Minibinder design against a dUTPase-like domain-containing protein

The target is a dUTPase-like domain-containing protein from a marine sediment metagenome.

Target sequence: MKIGFGKVNKLAMIPEENAGIIPIVTPTPLEIQAGERIDLKTGLVVRVPEGYILGIQSEPSILVHKGLEVLGPTFVAPEDEAELIIPLLNVGKGQLNLHSGMQVAVALLHVIEPVEIETFSPEEPKVLKRPPRRPRSDPFKFEVS

Starting binder sequence: GFEEQRERLQRAMRELAREVIERDGDDDEDDRRRIRRKLRRVLREWVILNVPNANPEAIESYIDSVQ

A model of the two together, with the target as the first chain:
Amino acid sequence: MKIGFGKVNKLAMIPEENAGIIPIVTPTPLEIQAGERIDLKTGLVVRVPEGYILGIQSEPSILVHKGLEVLGPTFVAPEDEAELIIPLLNVGKGQLNLHSGMQVAVALLHVIEPVEIETFSPEEPKVLKRPPRRPRSDPFKFEVS
Amino acid sequence: GFEEQRERLQRAMRELAREVIERDGDDDEDDRRRIRRKLRRVLREWVILNVPNANPEAIESYIDSVQ
């Protein structure tokens, strides 16, 4: 299967997969204060194949060494056509400075199982498996199960 | 279980990050080596958990590329 990347501006940087892991980089320099959240505009649009979902998450070495965390998870579905925007948090004690092209996150492609939602009407659960404790009378509650 | 491994990994990553953050400016070579060793173990488990069918060579290649 193929995952597609498109640019919505000239600064965007198409990632190169490594061992099933897709590194996501910042297209612009970033200054992120200690404790600050930013929303990074990657300049990328992703075409996710049907039957999959793309998850954006923290990379462990970047989290450990730079204190940069992806607030998440962020997911991209096959029907999504919007620019990929990644919420980032600096969990370090000082200002974090990143140059253009530095990695901020990873993207991982996951197979998803289609789910059919079935509606049912619950039976009253007050029987047989375990007798319910009798509801206490309460002046503000008139419902009894 | 799978969910228990994920939780353990997240705790390990955050604990290591806290160690690095709290030692900022402390240039102890033994501590750096210890943290790097722990991070390699965490990275290996993290790749295995998140990359189905990763072979050992690909796992070590990724770990080396981010170290």

All structures and binding effects described here are computed predictions, not experimental findings.

Trial 1. The starting binder is the first parent sequence, the running best against which a trial is compared, and it receives R14K+L16S+A17V in helix 1. Binder L16 rests against target V64 and A17 against target L63, while R14 has no lasting contact. The variant is a much poorer predicted binder and cannot be placed reliably on the target. Trading leucine for a small, polar serine may remove needed hydrophobic contact, though the edits cannot be separated.

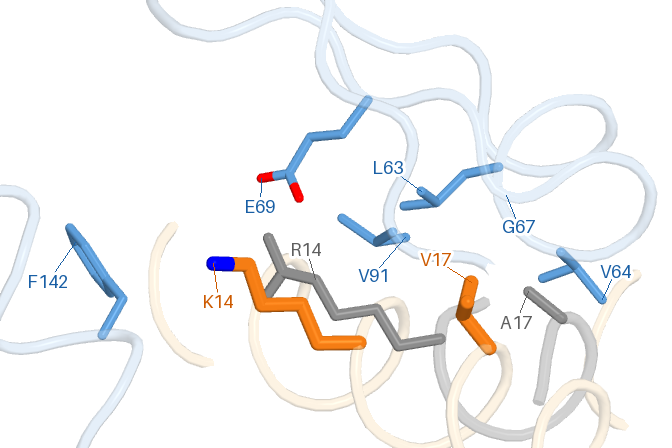
A17V and R14K near target L63, V64 and E69, with old side chains gray, new ones orange and target residues blue. Here and below, any dashes link polar atoms that lie close in one sampled model; only those that persist from model to model count as bonds in the text.

Trial 2. The edits are L16I+I21E+L39K. Binder L16 touches target V64, binder I21 lies against target V91, G92 and K93, and L39 in helix 2 covers target P60, S61, V64 and H65. The calculation strongly disfavors the variant and finds no dependable binding mode. Charges replace hydrophobic contact residues, and burying lysine against proline and valine is probably costly.

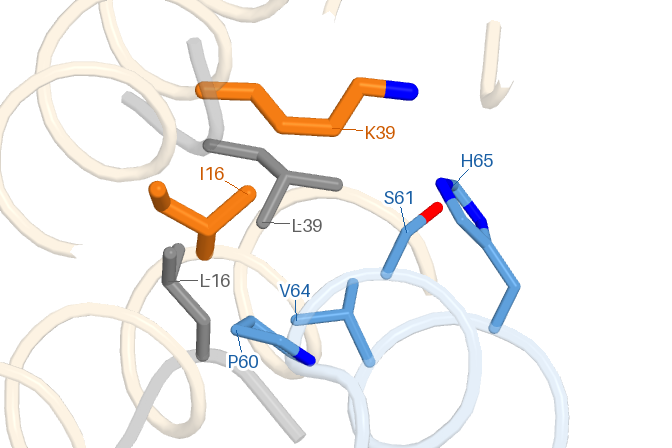
L39K and L16I with target P60, S61, V64 and H65.

Trial 3. F2Y+M13V+A17W alters helix 1, where F2 makes no regular contact, M13 touches target P60 and A17 touches target L63. This is a better predicted binder and becomes the parent sequence. W17 spreads over target L63, V64, G67, V91 and G92, V13 still meets target P60, and Y2 stays off the interface. Helix 2 gains contacts along target E59 to S61, while binder V20 loses target V64. The tryptophan is the likeliest contributor, since glycines leave room for a broad ring to lie against the target.

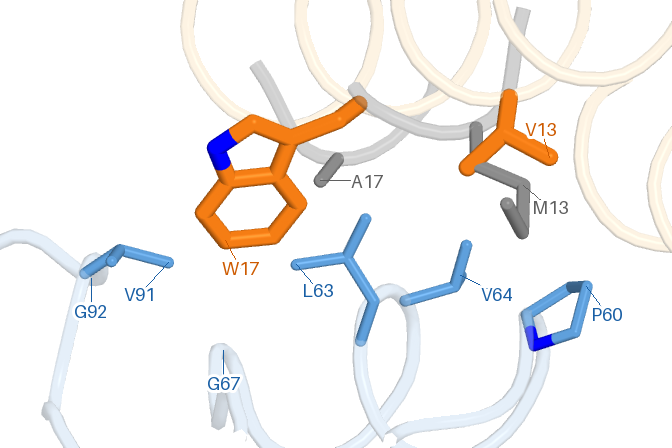
A17W and M13V with target P60, L63, V64, G67, V91 and G92.

Trial 4. In L16V+I21L+L43Y, the outgoing L16 touches target V64, binder I21 contacts target K93 and hydrogen-bonds to it through the backbone, and L43 in helix 2 lies on target P60 and S61. Predicted binding is much poorer, with no trustworthy pose. The side chains remain largely hydrophobic, which suggests that size and shape matter too.

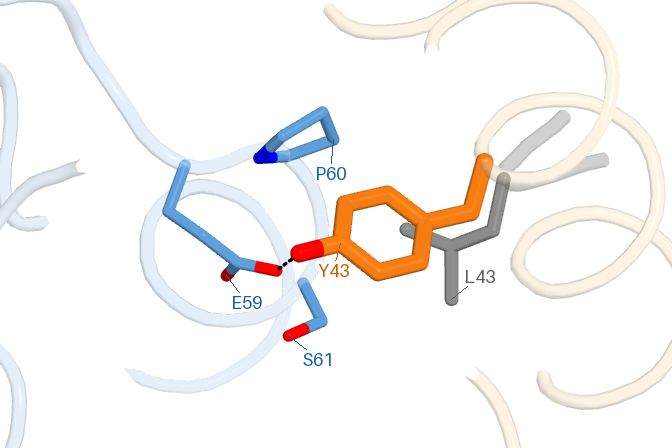
L43Y with target E59, P60 and S61.

Trial 5. D24N+A54M+S65Q changes two loop residues and one in helix 3. Binder D24 touches target K93, A54 has no persistent contact, and S65 only grazes target N18. The calculation favors the variant, and all three edits enter the parent sequence. M54 reaches target A19 and I21, and Q65 hydrogen-bonds to target N18. N24 leaves target K93, and binder V13 and V47 lose their contacts with target P60 and I21, respectively. The longer methionine and glutamine plausibly bridge gaps to this target loop, each meeting a partner of matching polarity.

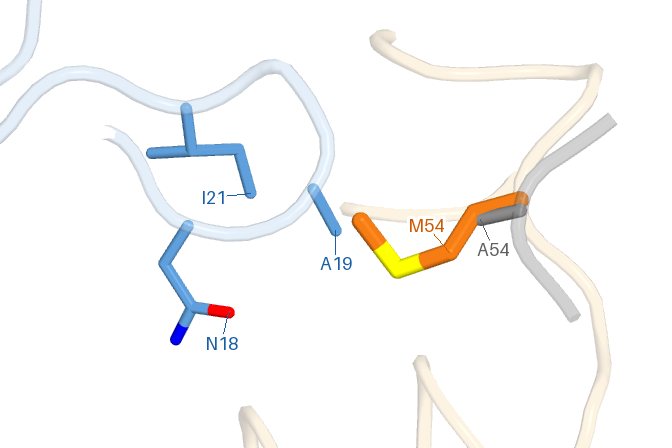
A54M with target N18, A19 and I21.

Trial 6. The edits are D26A+D31E+L39F. Of the old residues only L39 engages the target, at P60, S61 and V64. The result is a far poorer predicted binder. F39 touches target S61, V64 and H65 but not P60, and binder V42 and L43 lose target P60 and S61, respectively. Positions 26 and 31 remain off the interface, so the likeliest cause is a ring too bulky for helix 2 to seat as before.

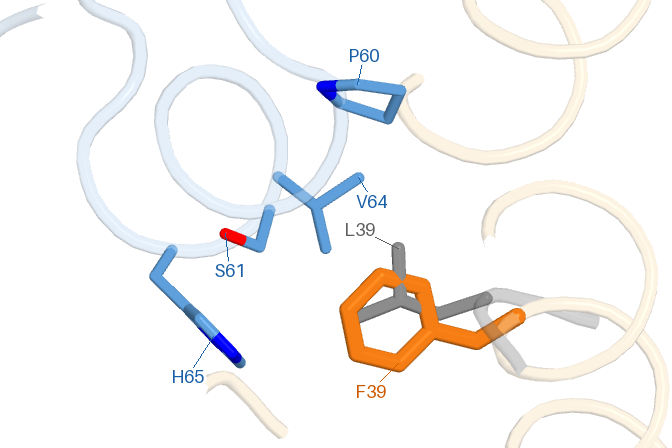
L39F with target P60, S61, V64 and H65.

Trial 7. N50W+A58V+Y62F replaces N50, which touches target L108, A58, which brushes target A19, and Y62, which lies against target I21 and E59 and hydrogen-bonds to the latter. The variant is heavily disfavored by the calculation, and its placement is uncertain. Phenylalanine lacks the hydroxyl that can bond to glutamate, although crowding from the other two edits could also be responsible.

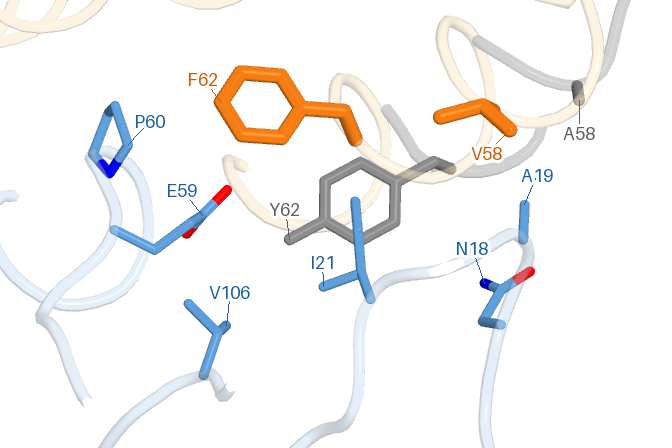
Y62F and A58V, overlaid on the parent's pose, with target A19, I21 and E59.

Trial 8. The combination is A12E+L39Y+Y62F. Binder A12 has no stable contact, L39 covers target P60, S61 and V64, and Y62 bonds to target E59. Predicted binding is far poorer, and no reliable complex emerges. Both a ring at 39 and the missing hydroxyl at 62 have appeared in disfavored variants, so either or both may be at work.

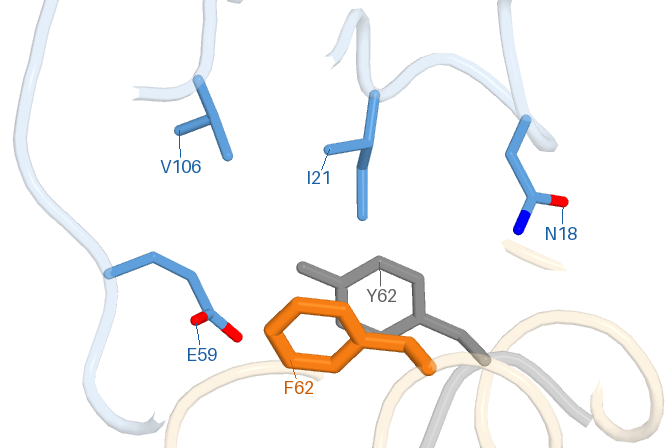
Y62F, overlaid on the parent's pose, with target N18, I21, E59 and V106.

Trial 9. A58L+Y62T+V66L falls within helix 3, where A58 skims target A19, Y62 engages target I21 and E59, and V66 touches target S61. The calculation disfavors it by a wide margin. T62 only grazes target N18, A19 and I21, L58 makes no lasting contact, and binder M54 loses target I21. L66 reaches target I21 and E59 and forms a backbone hydrogen bond with target S61, but this apparently cannot replace tyrosine's ring and its bond to the glutamate.

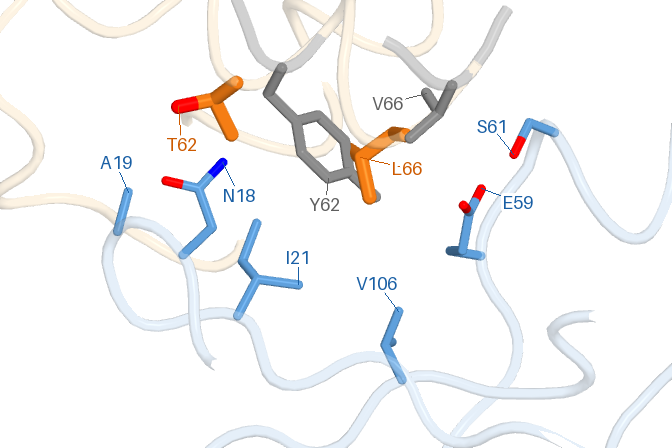
Y62T and V66L with target N18, A19, I21, E59 and S61.

Trial 10. L16G+L39F+L43I exchanges the leucines that cover target P60, S61 and V64. This makes a much poorer predicted binder. G16 loses its contact and I43 hardly reaches target P60, while F39 keeps the leucine's partners and adds target H65. Binder W17 also comes away from target L63, V64 and G67. Glycine removes a side chain and tends to destabilize helices, which may help explain why the neighboring tryptophan slips.

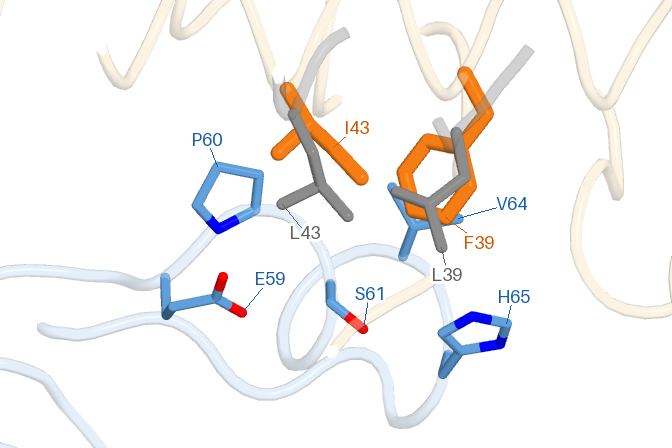
L39F and L43I with target E59, P60, S61, V64 and H65.

Trial 11. E3H+V66N+Q67S edits both ends of the binder. E3 has no regular contact, V66 touches target S61, and Q67 brushes target H65. The variant is favored by the calculation and is carried forward as the parent sequence. N66 makes a backbone hydrogen bond to target H65, and binder V13 regains target P60. H3 stays off the interface and S67 remains marginal. A polar residue may suit this edge, but V66 makes the same backbone bond in trial 6, so the contacts explain the gain only partly.

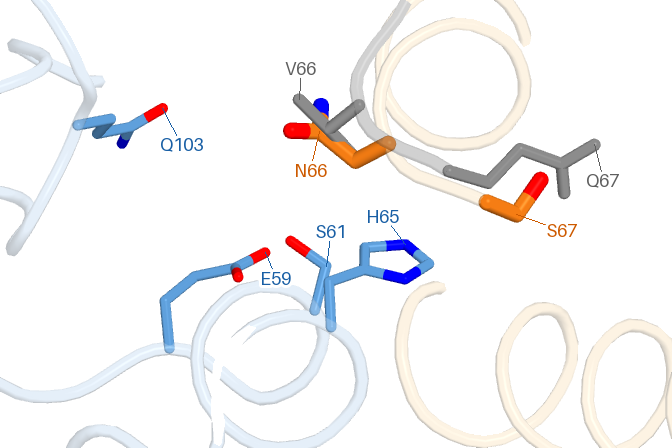
V66N and Q67S with target E59, S61, H65 and Q103.

Trial 12. The edits are Q10M+G25D+L43Y. Binder Q10 and G25 have no persistent contacts, and L43 sits on target P60 and S61. The variant is a poorer predicted binder. Y43 keeps those partners and hydrogen-bonds to target E59, M10 grazes target S58 and L63, and binder Y2 reaches target Q57 and H110. However, binder V20 loses target V64, L39 loses target P60, and the backbone bond from binder I21 to target K93 disappears. The larger ring may win its new bond by displacing established contacts.

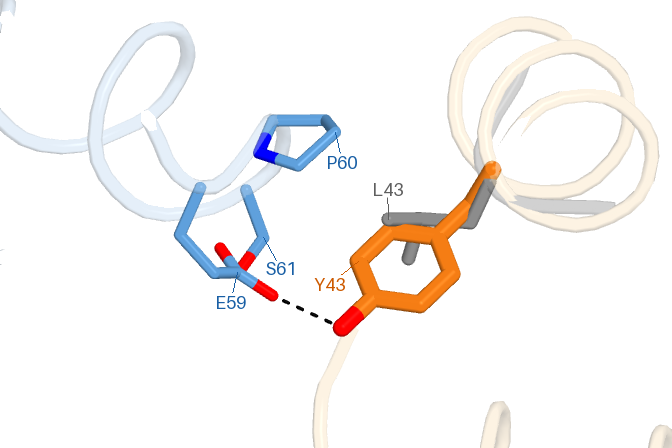
L43Y with target E59, P60 and S61.

Trial 13. V20H+L39F+L43Y replaces V20, which touches target V64, and both helix 2 leucines over target P60 and S61. It is strongly disfavored by the calculation. The binder shifts on the target, with F39 keeping the leucine's partners, Y43 bonding to target E59 and H20 scarcely meeting target V64. Binder R14 gains a salt bridge to target E69, but L16 loses target V64, V42 loses target P60, and the bond to target K93 breaks. The added rings probably overfill a closely fitted surface.

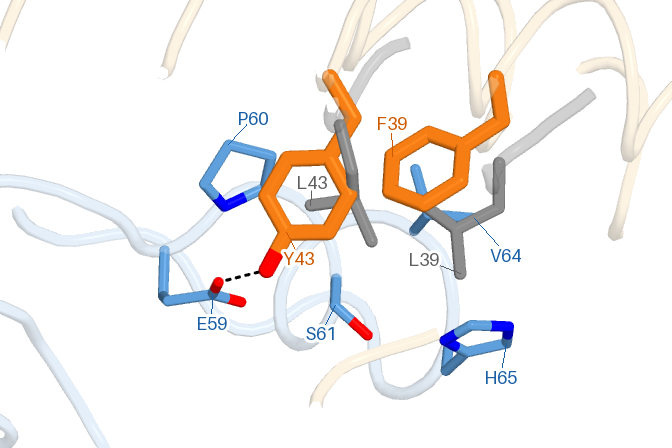
L39F and L43Y with target E59, P60, S61, V64 and H65.

Trial 14. W17A+V20H+E22D lies in helix 1, where W17 spans target L63, V64, G67, V91 and G92, V20 touches target V64, and E22 has no lasting partner. Predicted binding is poorer. A17 retains only target L63 and V64, and binder L39 and V42 both lose target P60. H20 touches target V64 and H65, and D22 forms a salt bridge with target K93, whose bond to binder I21 is lost. The result fits trial 3 in suggesting that the tryptophan's coverage matters, though neither trial isolates it.

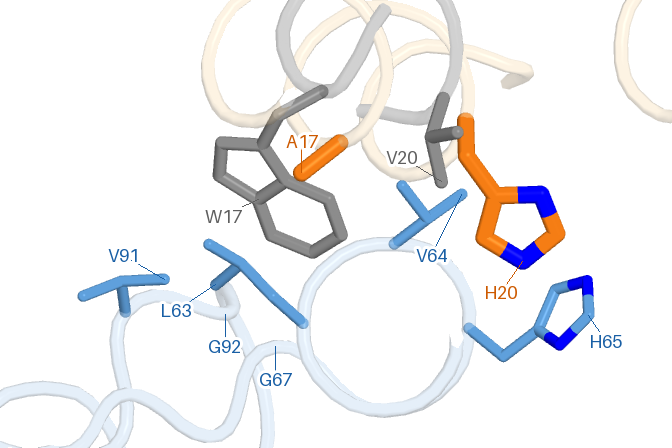
W17A and V20H with target L63, V64, H65, G67, V91 and G92.

Trial 15. With E22D+L43Y+N50V, the residues replaced are the noncontacting E22, L43 on target P60 and S61, and N50 on target L108. The calculation rates the variant a far poorer binder. D22 finds no partner, Y43 bonds to target E59, and V50 touches target I21 and L108. Binder W17 loses target L63, V20 loses target V64, and the bond to target K93 is gone. Changes in helix 2 seem to unsettle helix 1.

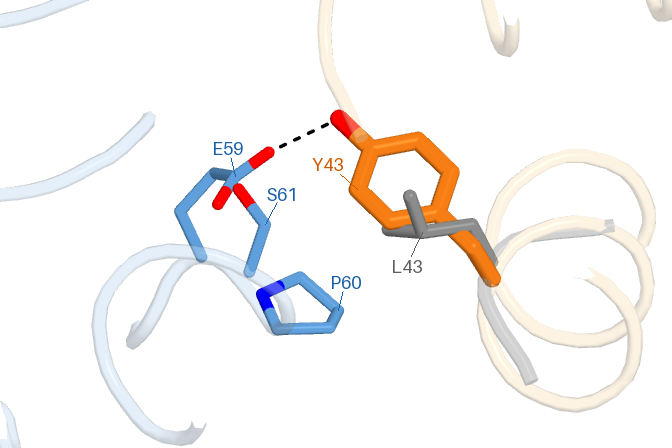
L43Y with target E59, P60 and S61.

Trial 16. G25D+L43Y+N50V pairs the same helix 2 edits, over target P60, S61 and L108, with a change at the noncontacting loop residue G25. This too is a much poorer predicted binder. Y43 and V50 repeat their contacts from trial 15, and D25 makes none. Binder V20 loses target V64, and L39 and V42 lose target P60. The shared pair is the likely cause, and the milder loss in trial 12 hints that N50V adds to the cost.

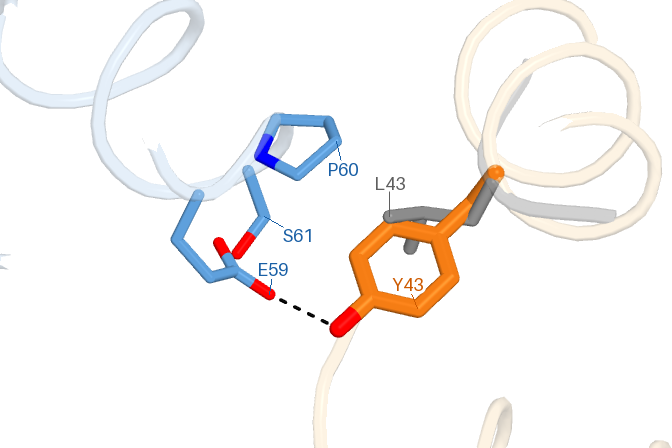
L43Y with target E59, P60 and S61.

The best design overall comes from trial 11 and carries F2Y+E3H+M13V+A17W+D24N+A54M+S65Q+V66N+Q67S. It is a far better predicted binder than the start, with a confidently modelled interface.

Final binder sequence: GYHEQRERLQRAVRELWREVIERNGDDDEDDRRRIRRKLRRVLREWVILNVPNMNPEAIESYIDQNS

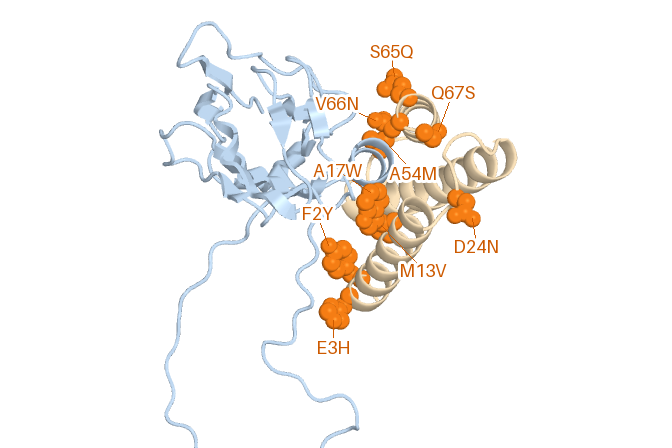
The final complex, with the target pale blue, the binder pale orange and side chains that differ from the start shown as orange spheres.

The predictions favor close hydrophobic cover of target P60 to V64, supplied by binder V13, L16, V20, L39, V42 and L43. Beside this patch they favor a broad ring at binder position 17, reaching target G67, V91 and G92, with binder I21 holding its backbone bond to target K93. Binder W46, which no trial varies, spans target I21, E59, P60, V106 and L108. On the other flank, the favored design places methionine at 54 against target A19 and I21, tyrosine at 62 bonded to target E59, and polar residues at 65 and 66 by target N18 and H65.

The predictions disfavor variants that replace L16, put a charge at 21 or 39, put a ring at 20, 39 or 43, or give up N50 or Y62. Since every edit is tested in combination, these preferences are inferences. Across the trials, a new hydrogen bond or salt bridge does not appear to repay lost hydrophobic contact around target P60 and V64.